# Designing a minibinder against a periplasmic protein

The target was a periplasmic protein from Enterobacterales.

Target sequence: MKKLFYIILLIPFFSLAFTKEGFYTIDSNGWVAKSTPAGDVFICNTCDNLVQVQISYGPEADVNAPFHNADQFVKAFDTQEKKNKFADMLIKSGIPAEGYDIKIIKVSDDYLGGSKAIMYSAIVKMPGDNASRETTLVTMHKNRLVKFSANFYENTLDEKSATAIDNLSKSLVFTKG

Starting binder, 78 residues: SIKKKIRKTLNKIFKLLISDNDDEEELERLIDELRDLYFEFLIELIEDDEIEYYIDPDGYRVYFYDDDGGIYYVNFFF

Computed backbone of the complex, before any changes:
Amino acid sequence: MKKLFYIILLIPFFSLAFTKEGFYTIDSNGWVAKSTPAGDVFICNTCDNLVQVQISYGPEADVNAPFHNADQFVKAFDTQEKKNKFADMLIKSGIPAEGYDIKIIKVSDDYLGGSKAIMYSAIVKMPGDNASRETTLVTMHKNRLVKFSANFYENTLDEKSATAIDNLSKSLVFTKG
Amino acid sequence: SIKKKIRKTLNKIFKLLISDNDDEEELERLIDELRDLYFEFLIELIEDDEIEYYIDPDGYRVYFYDDDGGIYYVNFFF
Repeated sequence: MKKLFYIILLIPFFSLAFTKEGFYTIDSNGWVAKSTPAGDVFICNTCDNLVQVQISYGPEADVNAPFHNADQFVKAFDTQEKKNKFADMLIKSGIPAEGYDIKIIKVSDDYLGGSKAIMYSAIVKMPGDNASRETTLVTMHKNRLVKFSANFYENTLDEKSATAIDNLSKSLVFTKG
Repeated sequence: SIKKKIRKTLNKIFKLLISDNDDEEELERLIDELRDLYFEFLIELIEDDEIEYYIDPDGYRVYFYDDDGGIYYVNFFF
């Protein structure tokens, strides 16, 4: 009787990790997770300032696309110039055409969920607002681009937030299939 | 569909980005097209799911309400 009671109580705690069925799992401890049609959003519950991560993924790549997996993706963008153009394109496609200032700080190779990735860090300044910072990892899984993007106001950058973001990204595990 | 158009536009962009033939005018046109498709698709998804939202008066940021009365936003990436 007592042993069965402990087993029942333990099961809910082991299922607290966030799961996107058939695609990935992530340790969302310390984050408030929200699933939206546009992506999965994680709001830092342990940070002193507003820190938000979004995980999103695209349609299956076209059959004649130049890359279909993470290794091919990173290899296709095998020069710094190509990586910089990729980051610039992604940022521009997500903001208005005019009125924004974009400063790309860094674009490099990295990893997400054990897969090869392209990382960029940028500052985006909108009229009438504080500058925001974006740190983004892009890879491919199951023939889809996957984006992990952390956003916060530049003037609120601190070590706790950076550690929380890093821990979240490193906890991501892609579902094999 | 909008999703199919996004896929095709992305494919064209990626082929330009990895090629040695740098047609900056065509790339800018495709980025403009992709931006409009992303925004249209995001709004379609939100309205299909009847999610409460508002659009920033200056542009393209779409804000949502959380359960505690806070505000968050998403960037749509394909």

All structures and binding outcomes here were predicted by a model, and none was measured in an assay.

## The helices and the loop beyond them

The first variant was I13Q + E28D. Binder I13 lay against target M89, and binder E28 formed a salt bridge with target K92. The variant was predicted to underperform its parent, the starting design, and was dropped. Q13 still met M89, but D28 held no stable contact. The shorter acid probably fell short of the lysine, and glutamine may have suited methionine less well.

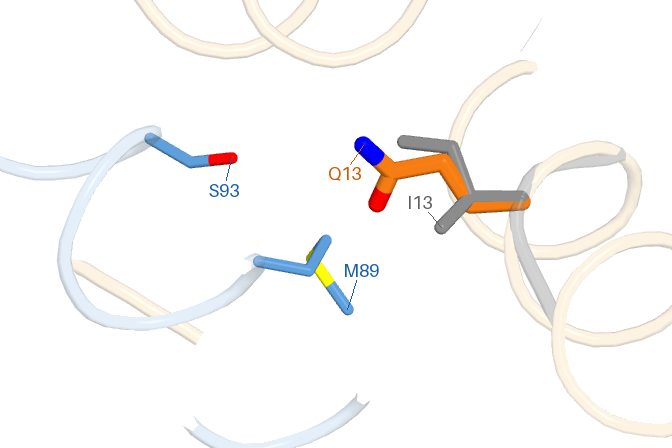
I13Q near target M89 and S93, with the old side chain gray, the new one orange and target residues blue. Each close-up shows one of several predicted models, with close polar atoms joined by dashes; the description keeps to bonds found in a majority of the models.

In L45E + D49L, binder L45 had rested on target P37, which binder D49 only grazed. Predicted complex formation showed little difference, and the parent stayed. Both new side chains touched P37, while binder I51 lost it, suggesting that contact was merely redistributed.

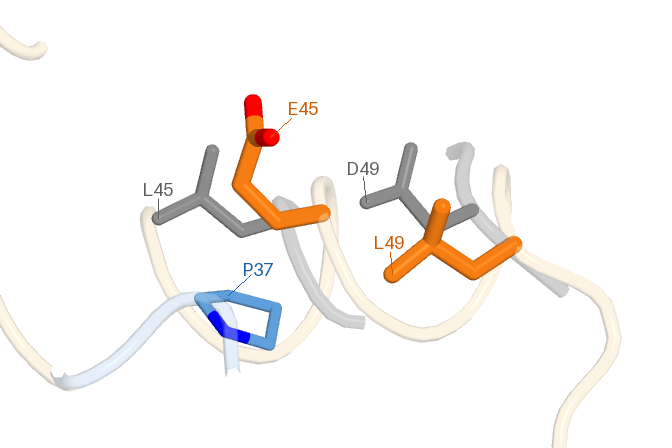
L45E and D49L beside target P37.

## The C-terminal end and the helical face

Next came Y73F + F77N. Binder Y73 made a backbone hydrogen bond to target Q52, and binder F77 packed against target L90, L145 and K147. The predicted outcome was a gain in binding, and this variant became the parent. F73 kept the backbone bond and added packing on target Q52 and N151. N77 hydrogen-bonded to target S93, K147 and the L90 backbone, so a small amide probably satisfied polar groups that a phenyl ring could not.

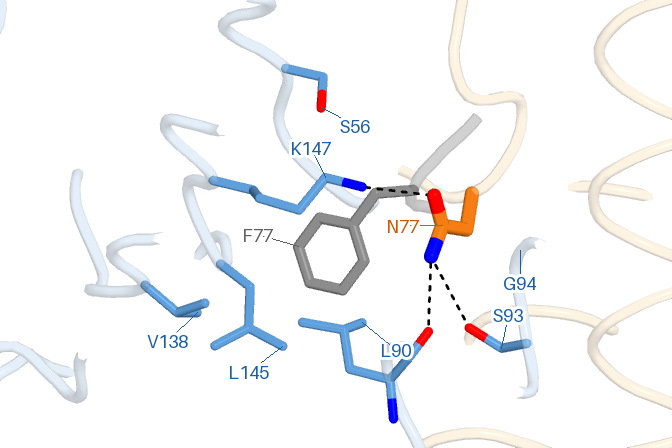
F77N among target L90, S93, G94 and K147.

In K8G + I18F, binder K8 had only brushed target D62. Binder I18 had packed on target P66, A76 and F77, with a backbone hydrogen bond to K82. The change decreased predicted affinity and was discarded. F18 additionally reached target F67 but lost the K82 bond, and G8 had no lasting contact. The ring may have displaced the helix end, or glycine may have destabilized the helix.

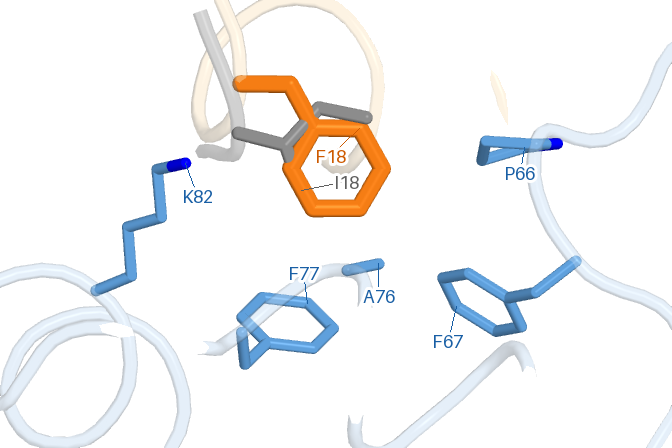
I18F near target P66, F67, A76, F77 and K82.

L17W + R35I + F78W altered well-engaged binder residues. L17 touched target F77, K85 and M89, R35 hydrogen-bonded to the target backbone at K92 and I95, and F78 lay against target Y57, G58, L90, L145 and K147. The binder appeared in the model to bind far less tightly, and the parent stayed. No reliable bound arrangement emerged, so crowding by tryptophan and loss of the arginine's bonds remained only possible explanations.

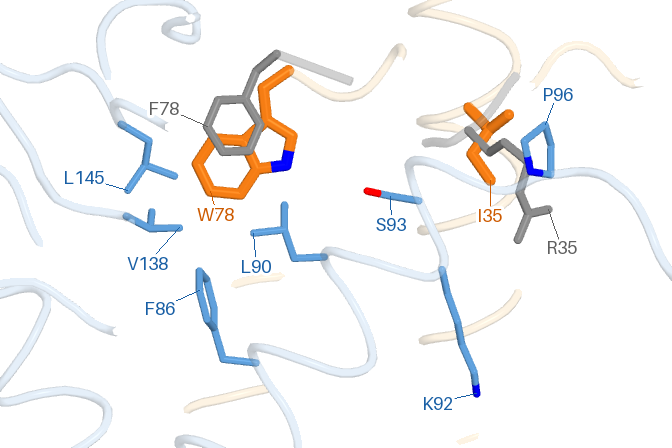
F78W and R35I, with target residues including L90, K92, S93 and L145.

The next variant was K15D + Y72F + N77Y. Binder K15 touched target P66 and bonded to the N64 backbone, binder Y72 covered target K34, T36, V41 and I43, and binder N77 held its hydrogen-bond network. This binder was predicted to underperform the parent and was set aside. F72 preserved its packing, but D15 scarcely reached P66, and Y77 merely leaned on target K147. The lost hydrogen bonds were the likely cost.

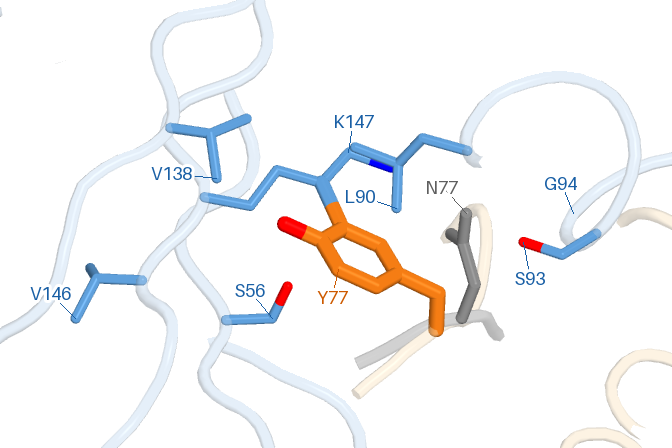
N77Y near target L90, S93, G94 and K147.

In L10R + F78I, binder L10 had touched target P59, while binder F78 had packed around target Y57 and L145 and made a backbone bond to S56. Complex formation was predicted to improve, and both mutations were carried forward. R10 hydrogen-bonded to the target's P59 backbone and reached L145. I78 lost the S56 bond but packed on target S56, Y57, L145 and K147. Arginine's reach and isoleucine's compactness may have complemented each other around L145, though neither was tested alone.

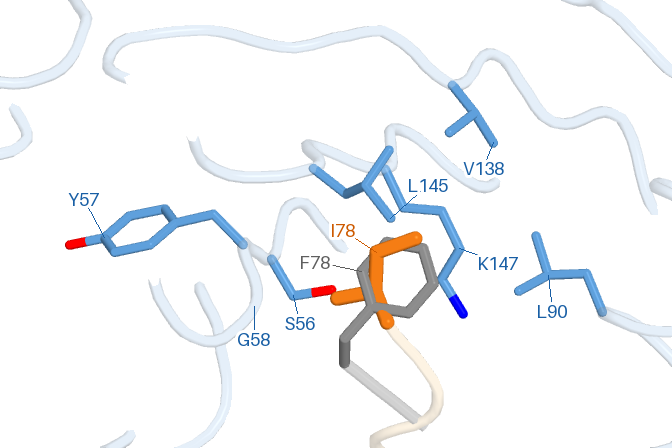
F78I among target S56, Y57, L145 and K147.

## Around the loop at binder positions 58 and 59

In I31Y + G59Y, binder I31 had rested on target M89 and K92, and binder G59 had skimmed target G94 and P96. The outcome was a large predicted loss of binding, and the parent stayed. Yet Y31 added target S93, and Y59 spread over target P96, Y100, M126 and P127. These contacts did not explain the loss, although the rings may have shifted the binder, whose first helix lost contacts at I6, R7 and R10.

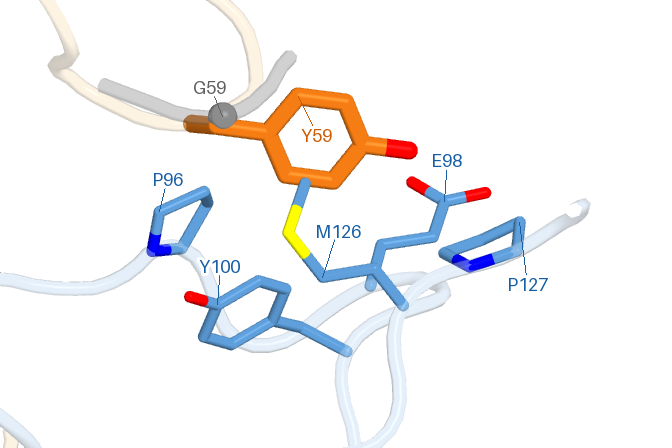
G59Y near target P96, Y100, M126 and P127.

D49S + D58K + G59R changed binder loop residues: D49 touched target P37, while D58 and G59 lay at the fringe of target P96. The change increased predicted affinity and gave a new parent. S49 made no persistent contact and K58 remained marginal, but R59 packed on target M126 and formed a salt bridge with D129. That charge pair was the most plausible contributor, although the variant did not isolate it.

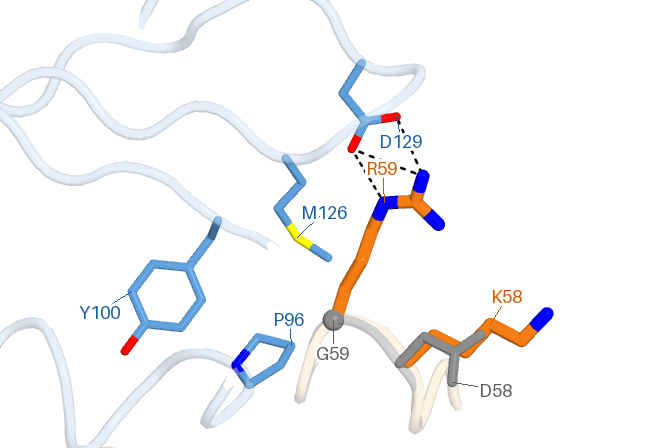
G59R and D58K near target P96, Y100, M126 and D129.

K58Y + F73Y replaced the binder lysine skimming target P96 and the binder phenylalanine touching target Q52. The binder appeared in the model to bind about as tightly, so the parent was retained. Y58 stayed peripheral, and Y73 kept both the packing and the backbone bond at Q52. Tolerance of this reversion suggested that F77N had supplied most of the earlier gain from Y73F + F77N.

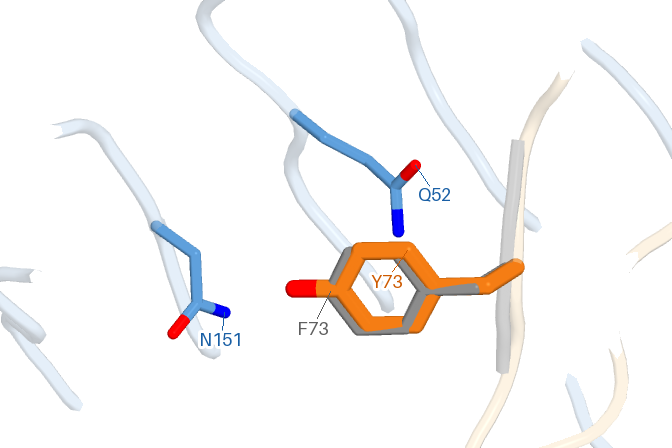
F73Y beside target Q52 and N151.

## The strands, the tail and neighboring helix positions

In D66Y + N75D + I78Y, binder D66 had formed a salt bridge with target K34, binder N75 a backbone bond with target Q54, and binder I78 contacts including target L145 and K147. The variant was predicted to bind less well than the parent and was dropped. Y66 traded the salt bridge for a bond to the target's S35 backbone, and D75 added a backbone bond to K147. Y78 touched target S56, Y57 and G58 but left L145, as did binder R10. Losing that packing and the charge pair probably outweighed the new bonds.

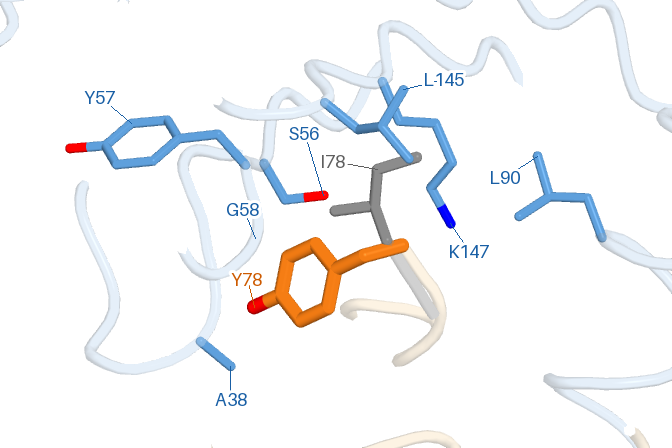
I78Y near target S56, Y57, G58, L145 and K147.

I6M + I46L + N77Y followed. Binder I6 touched target P59, binder I46 grazed target P37, and binder N77 bonded to target L90, S93 and K147. Predicted complex formation suffered greatly, and the parent stayed. M6 and L46 packed on the respective prolines, whereas Y77 abandoned the polar site for target A38. Both variants containing N77Y had lost these bonds, making it the leading suspect, though it was never tested alone.

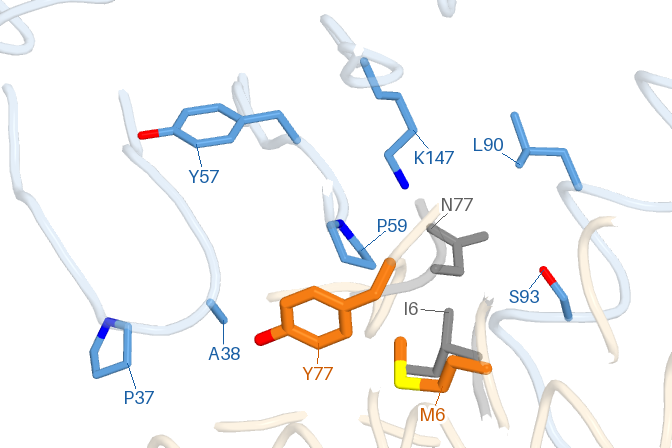
N77Y and I6M, with target residues including A38, P59, L90, S93 and K147.

In K58V + F76H, binder K58 had lightly touched target P96, and binder F76 had skirted target A38 and Y57 through P59. The predicted outcome was no real change in binding, and neither mutation was kept. V58 remained marginal, while H76 packed on A38 and bonded to the Y57 backbone. At this edge, the new bond may simply have replaced one to water.

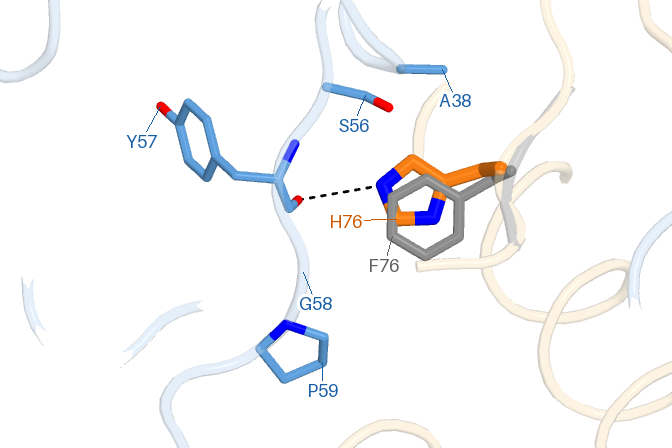
F76H near target A38, Y57, G58 and P59.

## The helices against target M89 and S93

In F14S + L45P, binder F14 had nestled among target P66, F67, F86, M89 and L145, and binder L45 had covered target P37 and A38. The change sharply decreased predicted affinity and was discarded. S14 retained only P66 and F67, and P45 only P37. Serine probably left a hydrophobic pocket underfilled. Since glutamate had been tolerated at position 45, any harm from proline more likely came from distorting the helix.

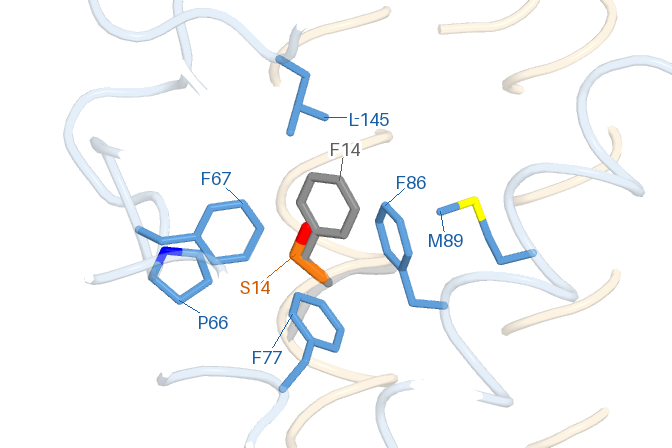
F14S among target P66, F67, F86, M89 and L145.

In L17D + R35L, binder L17 had packed on target F77, K85 and M89, and binder R35 had bonded to the target backbone at K92 and I95. The binder appeared in the model to bind less tightly, and the parent stayed. D17 retained only K85, while L35 lay along target S93 through P96 without hydrogen bonds. Aspartate probably suited the nonpolar patch poorly, and leucine's side chain could not donate to backbone carbonyls.

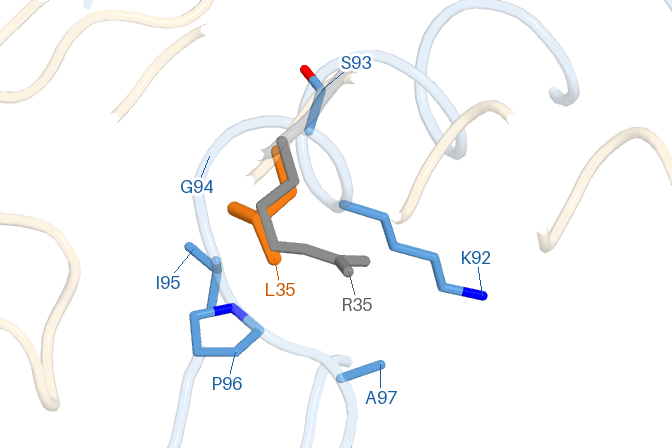
R35L beside target K92 through A97.

## The interface as a whole

The best design carried L10R + D49S + D58K + G59R + Y73F + F77N + F78I. It was predicted to bind far better than the start, with a confidently modelled interface.

Final sequence: SIKKKIRKTRNKIFKLLISDNDDEEELERLIDELRDLYFEFLIELIEDSEIEYYIDPKRYRVYFYDDDGGIYFVNFNI

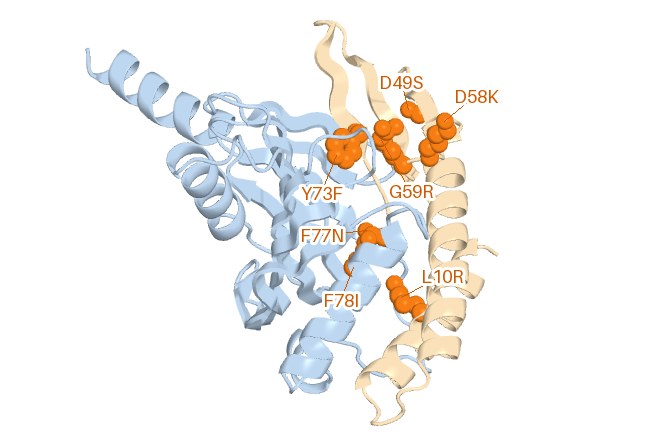
The final complex, with the target pale blue, the binder pale orange and side chains differing from the start as orange spheres.

Although mutations always came in groups, the predictions favor a hydrophobic first helix, with binder F14, L17 and I18 covering the target patch formed by P66, F67, F77, F86 and M89. They also favor a compact tail: asparagine at binder position 77 for hydrogen bonds to target L90, S93 and K147, and isoleucine at 78 against target L145.

Around these contacts, the predictions favor arginines at binder positions 10 and 35 to reach the target backbone, and at 59 to pair with target D129. Binder D66 supplies the opposite charge for target K34, while binder residues 73 and 75 make backbone bonds to target Q52 and Q54. Binder positions 49, 58, 73 and 76 appear tolerant of different side chains.

The predictions argue against tyrosine at binder position 77, tyrosine or tryptophan at 78, small polar residues at 14 or 17, aliphatic replacements for R35, and glycine or proline within the helices. They favor side chains that match the local chemistry over bulk that merely touches more of the target.